Mutating an antibody Fv against the exodeoxyribonuclease 7 small subunit

We began with an antibody Fv whose loops lay across the helices of the exodeoxyribonuclease 7 small subunit from Pseudomonadota, with the heavy chain making most of the contact. All structures and binding effects here were computed, and none was tested by experiment.

Target sequence: MSADVKAMSFEDALRELEQVVGKLERGEVPLDDSIALYERGAKLKKRCEAKLKEAEEKVAKLTLDGDGQPTGTEPLDG

Starting design: VH: QVQLVESGGGVVQPGRSLRLSCAASGFRFSYYDMHWVRQAPGKGLEWVAVIFILVNFTYYADSVKGRFTISRDNSKNTLYLQMNSLRAEDTAVYYCARLQELEDDVDWSLGIWGQGTMVTVSS VL: DIQMTQSPSTLSASVGDRVTITCRASQSISSRLAWYQQKPGKAPKLLIYKASNLQSGVPLRFSGSGSGTEFTLTISSLQPDDFATYYCQQARFLPTFGQGTKVEIK

This is the structural model for those sequences.
């Protein structure tokens, strides 16, 4: 059984997300399993997004300390 | 804040084409599946199409398959519906819609809707 | 396709009435059902998701129940703002909507 998504690192979540997308695109699973698989993929995507948001917040804190205002930094790639 | 705004509706003759646009703002557009839903005057809601982001798939209602094409431009935060070979029964208000956002859960209900754009197909 | 059938199609009621609308799916959708409210000239508004979960900002007089193939939307004490058309939607796969229930003033 796969690990709880909330506990996954960005790298593990991204790796499983790629596997899930691969399974869905190959069309190798029955409909009910495909729906469950898409839902798992959506949760993995949310996990990846959460980790990216954490990285964005860290970058914003570094630039904010320089002048006390956000500098409008762009999100870091994950 | 989170907003969807449709445009491109109008009055056209049968057999002609229209392209609808849906401008998204207030969220990361490229992260979400997007839907079109229509409603003929005085009638109920009819789902039209979806474009998925996790897989490179699009799906259409049987009533529009082969005539309509859903697409998106993530650099412009815009969803499109290309409507070809229009028929009188395509007359409707067209809404774009996005799934609602839940913390720590996934739900396939349509929580965010635009205000709609009217398409009238008549001679 | 999963067909969604609502009943009644039209319902006349007075302020203060308890209103119940039913929705039947042609096959089991577990609890994957949403309810929407729509007023003339406006977009639908999500009221209930996953059969029984109230969307943020929706009054507590609205509630949903059911699973499998049979679902209900209940308004415990109808208010003037509740005269509208209500739609159910299966959210298991490609959406399909019920035909709608118009709630009118008696």
């Amino acid at each position: 059984m796969s690990a709880d998504v909330k506990a996954m690192s960005f790298e593990d979540a991204l790796r499983e997300l790629e596997q899930v997308v691969g399974k869905l695109e190959r069309g190798e699973v029955p409909l009910d399993d495909s729906i469950a698989l898409y839902e798992r993929g959506a949760k993995l995507k949310k996990r990846c997004e959460a980790k990216l948001k954490e990285a964005e917040e860290k970058v914003a804190k570094l630039t904010l300390d320089g002048d006390g205002q956000p500098t409008g930094t762009e999100p870091l790639d994950g | 804040q989170v907003q969807l705004v449709e445009s491109g509706g109008g009055v056209v003759q049968p057999g002609r084409s229209l392209r609808l646009s849906c401008a998204a703002s207030g969220f990361r557009f490229s992260y979400y599946d997007m839907h079109w839903v229509r409603q003929a005057p005085g009638k109920g809601l009819e789902w039209v199409a979806v474009i998925f982001i996790l897989v490179n798939f699009t799906y259409y209602a049987d009533s529009v398959k082969g005539r309509f094409t859903i697409s998106r431009d993530n650099s412009k935060n815009t969803l499109y519906l290309q409507m070809n070979s229009l028929r009188a029964e395509d007359t409707a208000v067209y809404y774009c819609a996005r799934l609602q956002e839940l913390e720590d859960d996934v739900d396939w209900s349509l929580g965010i809707w635009g205000q709609g754009t009217m398409v009238t197909v008549s001679s | 396709d999963i067909q969604m059938t609502q009943s009644p199609s039209t319902l006349s009621a007075s302020v203060g009435d308890r209103v119940t609308i039913t929705c039947r799916a042609s096959q089991s959708i577990s609890s994957r059902l949403a309810w929407y409210q729509q007023k003339p000239g406006k977009a639908p508004k999500l009221l209930i998701y996953k059969a029984s979960n109230l969307q943020s900002g929706v009054p507590l007089r609205f509630s949903g129940s059911g699973s499998g193939t049979e679902f209900t939307l209940t308004i415990s004490s109808l208010q003037p703002d509740d005269f509208a058309t209500y739609y159910c939607q299966q959210a298991r796969f490609l959406p399909t909507f019920g035909q709608g229930t118009k709630v009118e003033i008696k």

H: and L: mark the binder's heavy and light chains, residues without a prefix belong to the target, and numbering is sequential along each chain. At the start, CDR-H2 rested against L24, E25 and the helix face from Y38 to K45, while CDR-H1 reached Y38, K45 and E49. CDR-H3 lay along the stretch from Y38 to K46, and the light chain met L31, D32, I35 and E39. Each mutant was made from the best design so far and compared with it.

1. The first mutant combined H:F52->W and H:I53->S in CDR-H2, where the phenylalanine had touched Y38 and the isoleucine K45. The pair was computed to be favorable, and both mutations were kept. The pose shifted, with the tryptophan spanning L17, V21, Y38, G41 and K45 and the serine hydrogen-bonding to E49. H:D33 traded its bond to Y38 for a salt bridge with K45, and H:Y31 reached E56. A broader ring between the helices and a hydroxyl beside a carboxylate both made chemical sense, but their contributions could not be separated.

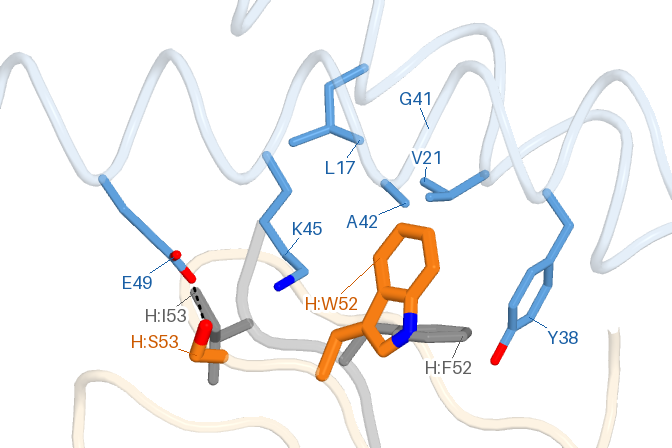
H:F52->W and H:I53->S are shown with the old binder laid onto the new pose, old side chains in gray, new ones in orange, and target residues including L17, V21, Y38, K45 and E49 in blue. Each close-up shows one of several predicted models, with close polar atoms joined by dashes; a bond that most other predictions lack is treated as absent in the text.

2. Next came H:W52->M with H:L102->M. The tryptophan had bridged the helices, and the CDR-H3 leucine had bonded to K46 through its backbone. This mutant was computed to be strongly unfavorable and was dropped. H:M102 preserved the backbone bond, but H:M52 touched only Y38, and the pose shifted, breaking the H:D33 salt bridge. Loss of the broad ring was the likelier cause, though it was not isolated here.

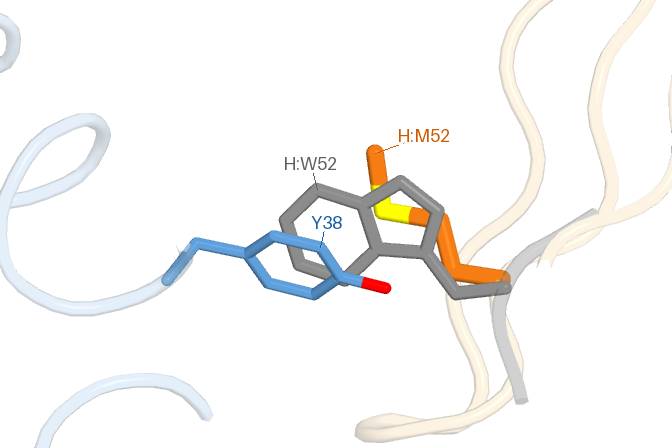
H:W52->M is shown beside Y38, with the old binder laid onto the new pose.

3. In the light chain, L:R32->K was paired with L:F93->M. The CDR-L1 arginine had formed a salt bridge with E39, and the CDR-L3 phenylalanine had nestled against L31, S34, I35 and Y38. Together they were computed to be unfavorable, so neither was kept. Lysine only grazed E39, and methionine retained just I35 and Y38. The weaker charge pairing, the reduced nonpolar cover, or both may have been responsible.

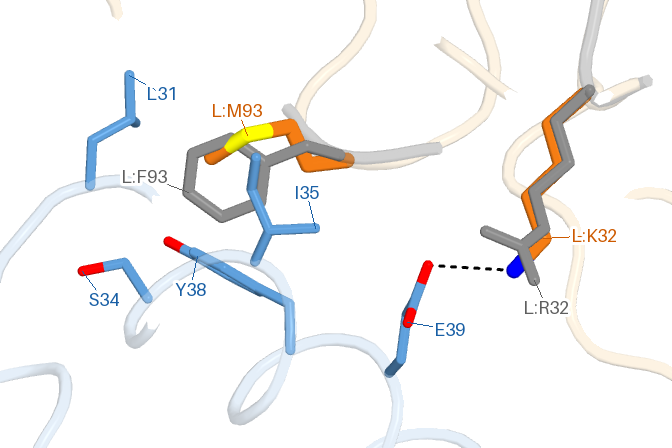
L:R32->K and L:F93->M are shown with L31, S34, I35, Y38 and E39.

4. Another mutant joined H:D33->E, at the CDR-H1 partner of K45, to L:F93->M, at the ring covering the patch from L31 to Y38. It was computed to be unfavorable and was set aside. Glutamate still paired with K45, but methionine touched only I35, and L:R32 lost its bridge to E39. The shared methionine became a suspect in this mutant and the previous one, although it was never tried alone.

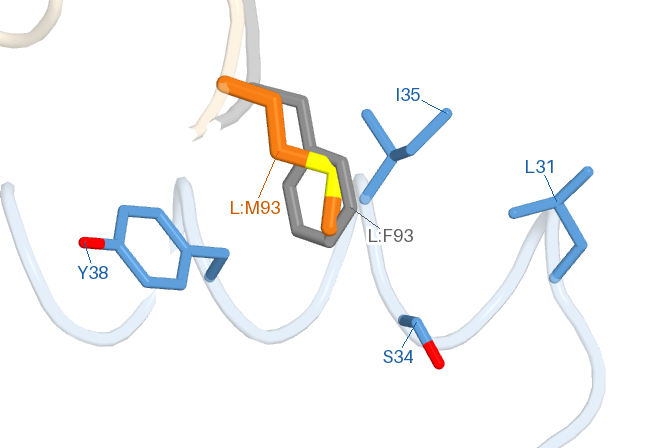
L:F93->M is shown with L31, S34, I35 and Y38.

5. The single mutation H:W52->V replaced the ring that touched L17, V21, Y38, G41 and K45. The change was computed to be strongly unfavorable and was discarded. The mutant could not be placed reliably on the target, so its contacts were unknown. A short, branched side chain probably could not fill the space between the helices.

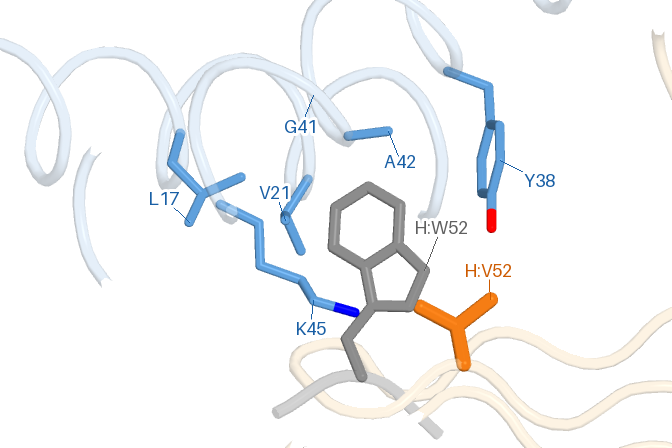
H:W52->V is shown with L17, V21, Y38, G41, A42 and K45.

6. H:S30->K changed a CDR-H1 serine that had no lasting contact with the target. Computed to be favorable, it joined the best design so far. The lysine formed salt bridges with E56 and D77 and lay against P75, while H:Y31 regained E49 and H:S53 added a hydrogen bond to K45. A long, positive side chain apparently reached acidic groups beyond the range of serine.

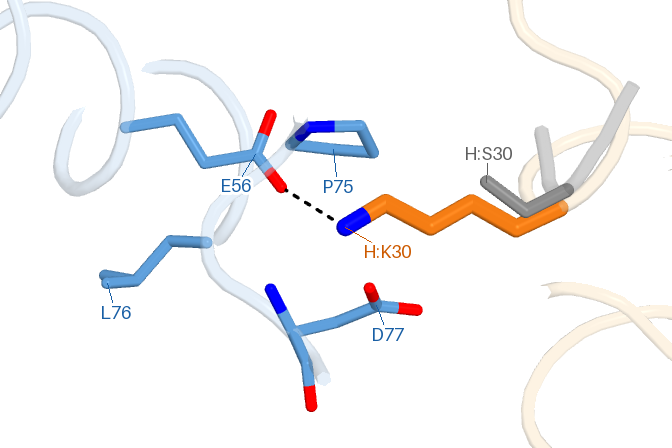
H:S30->K is shown with E56, P75, L76 and D77.

7. Back in CDR-H2, H:F57->R replaced a ring lying against V21, L24, E25 and Y38. The effect was computed to be highly unfavorable, and the phenylalanine stayed. Arginine kept only V21 and made no salt bridge with E25, and the backbone of H:T58 lost its bond to that glutamate. Despite the nearby acid, this largely nonpolar patch seemed to suit a ring better than a charge.

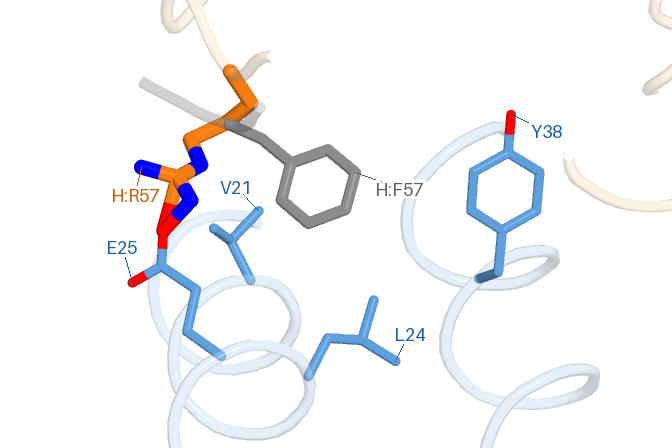
H:F57->R is shown with V21, L24, E25 and Y38.

8. H:W52->V was then tried with H:K30 in place, again removing the ring between the helices. It was computed to be strongly unfavorable and was not kept. This time there was a pose to inspect: valine touched only K45, H:F57 lost L24, and H:K30 lost its bridge to D77. Phenylalanine, methionine and valine had each covered less of this site than tryptophan, suggesting that it needed a large, flat side chain.

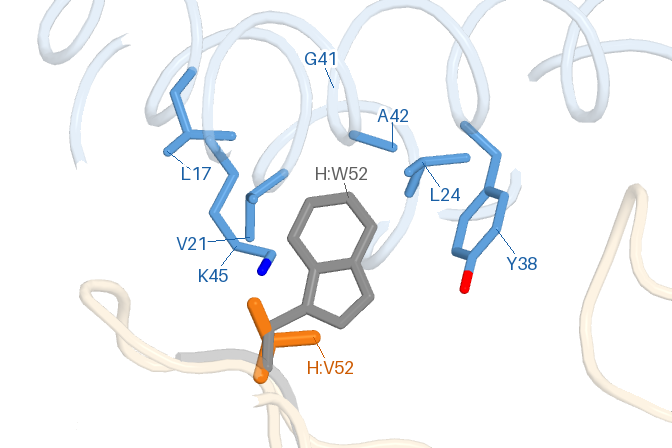
H:W52->V is shown with L17, V21, L24, Y38, G41, A42 and K45.

9. L:S31->T added a methyl group to a CDR-L1 residue with no consistent target contact. The result was computed to be neutral, and serine remained. Threonine found no stable partner either, which probably explained the indifference.

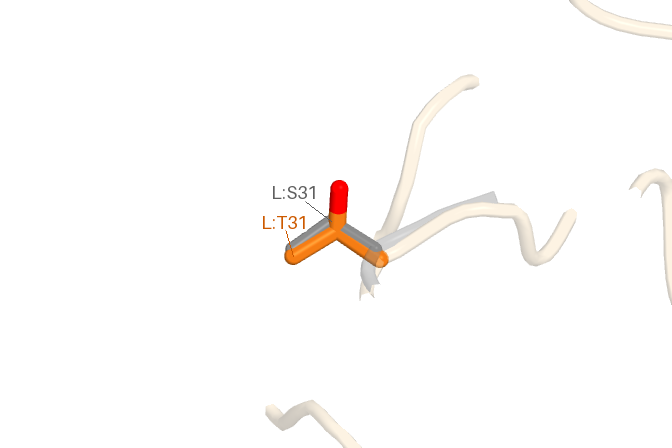
L:S31->T is shown with no target residue near enough to draw.

10. H:L54->Y and L:F93->W enlarged side chains in both chains. The CDR-H2 leucine had touched K45, C48, E49 and L52, and the phenylalanine L31, S34, I35 and Y38. The combination was computed to be strongly unfavorable and was dropped. Tyrosine lost K45 and C48. Tryptophan kept the old contacts and added L24, but L:L94 lost Y38 and H:W108 lost A42. Extra bulk at either position may have disturbed the surrounding fit.

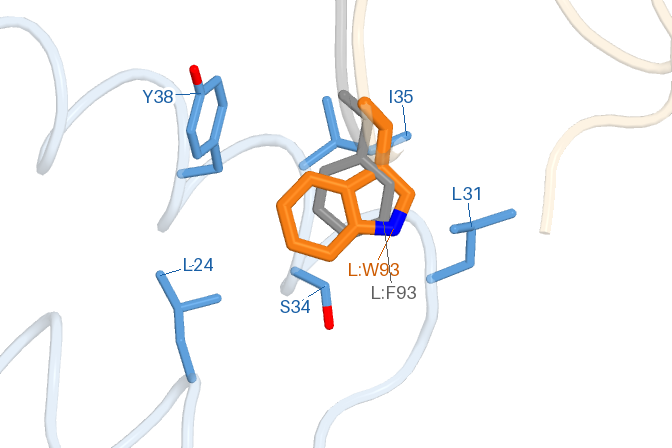
L:F93->W is shown with L24, L31, S34, I35 and Y38.

11. H:Y31->W came with H:D104->M. The tyrosine had touched E49 and K53 and hydrogen-bonded to E56, whereas the CDR-H3 aspartate had only brushed K46. Predicted binding was essentially unchanged, and neither mutation was adopted. Tryptophan exchanged E56 for L52, H:M104 made a backbone bond to the backbone of M1, and H:W52 lost L17. These gains and losses may have cancelled.

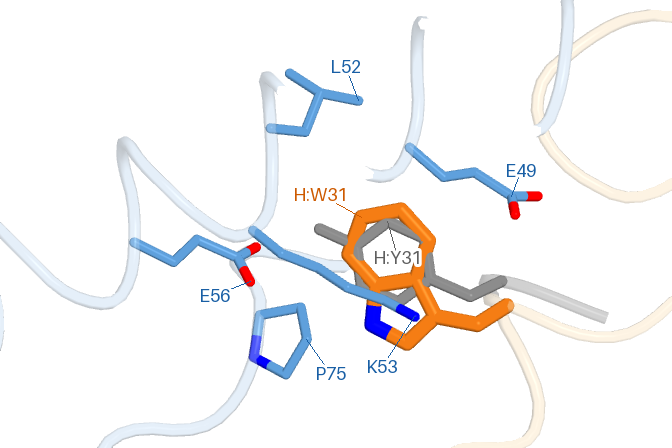
H:Y31->W is shown with E49, L52, K53, E56 and P75.

12. H:V106->L and L:R32->S altered a CDR-H3 valine touching K43 and the arginine paired with E39. This pair was computed to be neutral and was not carried forward. Leucine spread over E39, A42, K43 and K46, and the H:D105 backbone bonded to K46, while serine lost touch with the target. The wider contact may have offset the missing salt bridge, or neither may have mattered much.

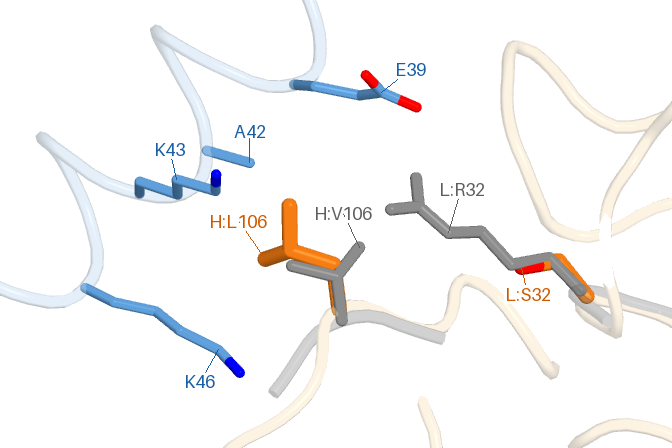
H:V106->L and L:R32->S are shown with E39, A42, K43 and K46.

13. H:W108->F reduced the CDR-H3 ring that rested on Y38 and A42. This mutation was computed to be strongly favorable and was kept. Phenylalanine touched the same residues, and H:W52 gained a hydrogen bond to Y38, although H:T58 lost its bond to E25 and L:R92 a salt bridge with E39. The smaller ring may have let the loops settle better around Y38, but the contacts alone did not explain so large a gain.

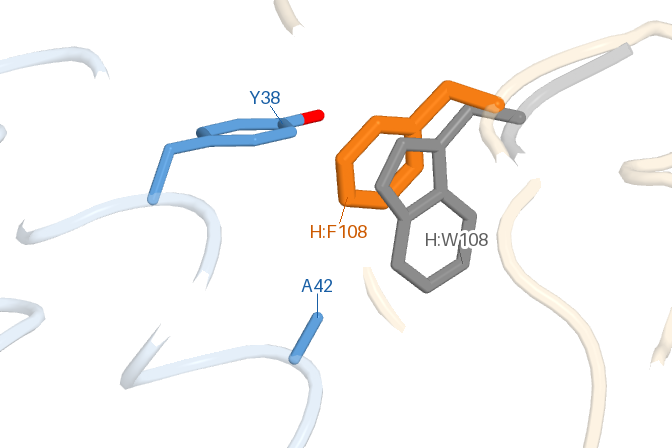
H:W108->F is shown with Y38 and A42.

14. H:T58->K changed a CDR-H2 residue that by then only skimmed E25. It was computed to make little difference, so threonine stayed. The backbone hydrogen bond to E25 returned, but the lysine side chain found no partner. That bond was probably of little value by itself.

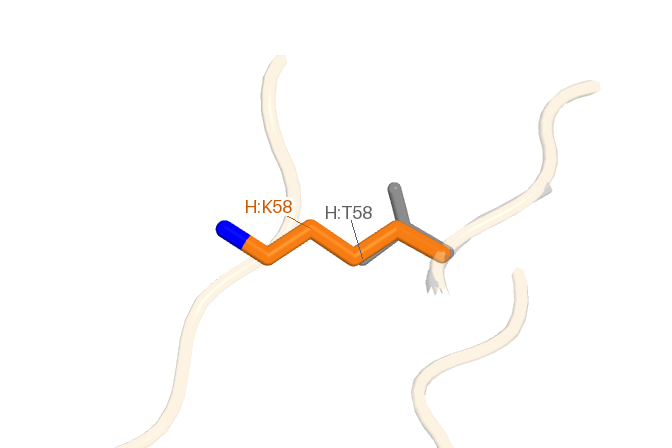
H:T58->K is shown with no target residue close enough to draw.

15. H:D33->L put a nonpolar side chain in place of the aspartate paired with K45. The mutant was computed to be highly unfavorable and was rejected. No dependable pose emerged, leaving the explanation tentative, but leucine could not have offered K45 a compensating charge as aspartate and glutamate had.

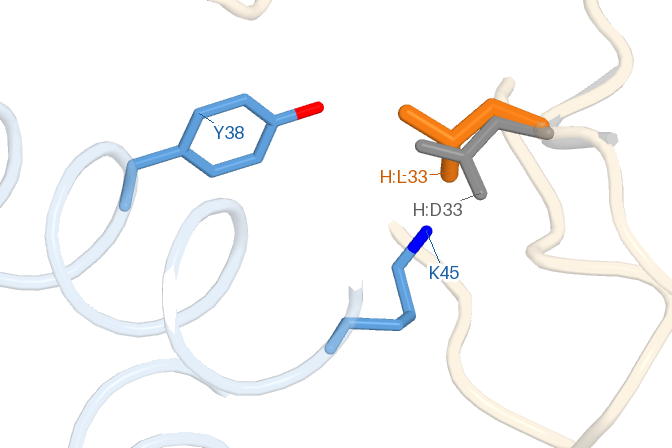
H:D33->L is shown near Y38 and K45, with the mutant laid onto the earlier design's pose.

16. H:V55->T introduced a hydroxyl where a CDR-H2 valine touched L17. The swap was computed to be neutral, and valine was retained. Threonine touched L17 as well, suggesting that a similar branched shape was enough.

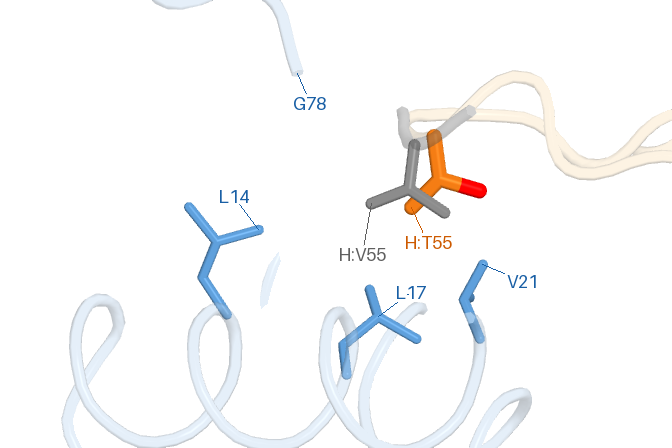
H:V55->T is shown with L14, L17, V21 and G78.

The best design overall was mutant 13, carrying H:S30->K, H:F52->W, H:I53->S and H:W108->F. Its binding was computed to be far more favorable than that of the starting design, and its interface was predicted with confidence.

Final design: VH: QVQLVESGGGVVQPGRSLRLSCAASGFRFKYYDMHWVRQAPGKGLEWVAVIWSLVNFTYYADSVKGRFTISRDNSKNTLYLQMNSLRAEDTAVYYCARLQELEDDVDFSLGIWGQGTMVTVSS VL: DIQMTQSPSTLSASVGDRVTITCRASQSISSRLAWYQQKPGKAPKLLIYKASNLQSGVPLRFSGSGSGTEFTLTISSLQPDDFATYYCQQARFLPTFGQGTKVEIK

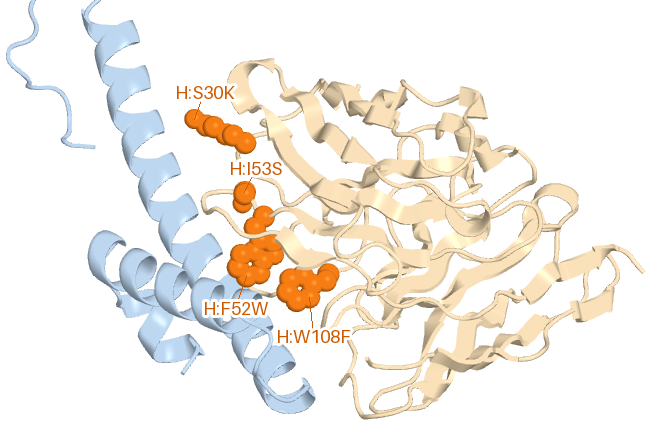
The whole final complex is shown with the target in pale blue, the binder in pale orange, and the side chains that differ from the start as orange spheres.

So what did this target want from a binder? The predictions favored aromatic rings of the proper size around Y38: tryptophan at H:52 reaching between the helices, phenylalanine at H:57 against V21 and L24, and phenylalanine rather than tryptophan at H:108 beside A42. With less certainty, because the mutations came in pairs, they favored phenylalanine at L:93 and leucine at H:54.

Around that core, they favored complementary polar groups: aspartate at H:33 for K45, lysine at H:30 for E56 and possibly serine at H:53 for K45 and E49. Modest changes at H:55, H:58 and L:31 were tolerated without predicted gain. The predictions argued against shrinking H:52, putting arginine at H:57, making H:33 nonpolar, or enlarging H:54 and L:93 together.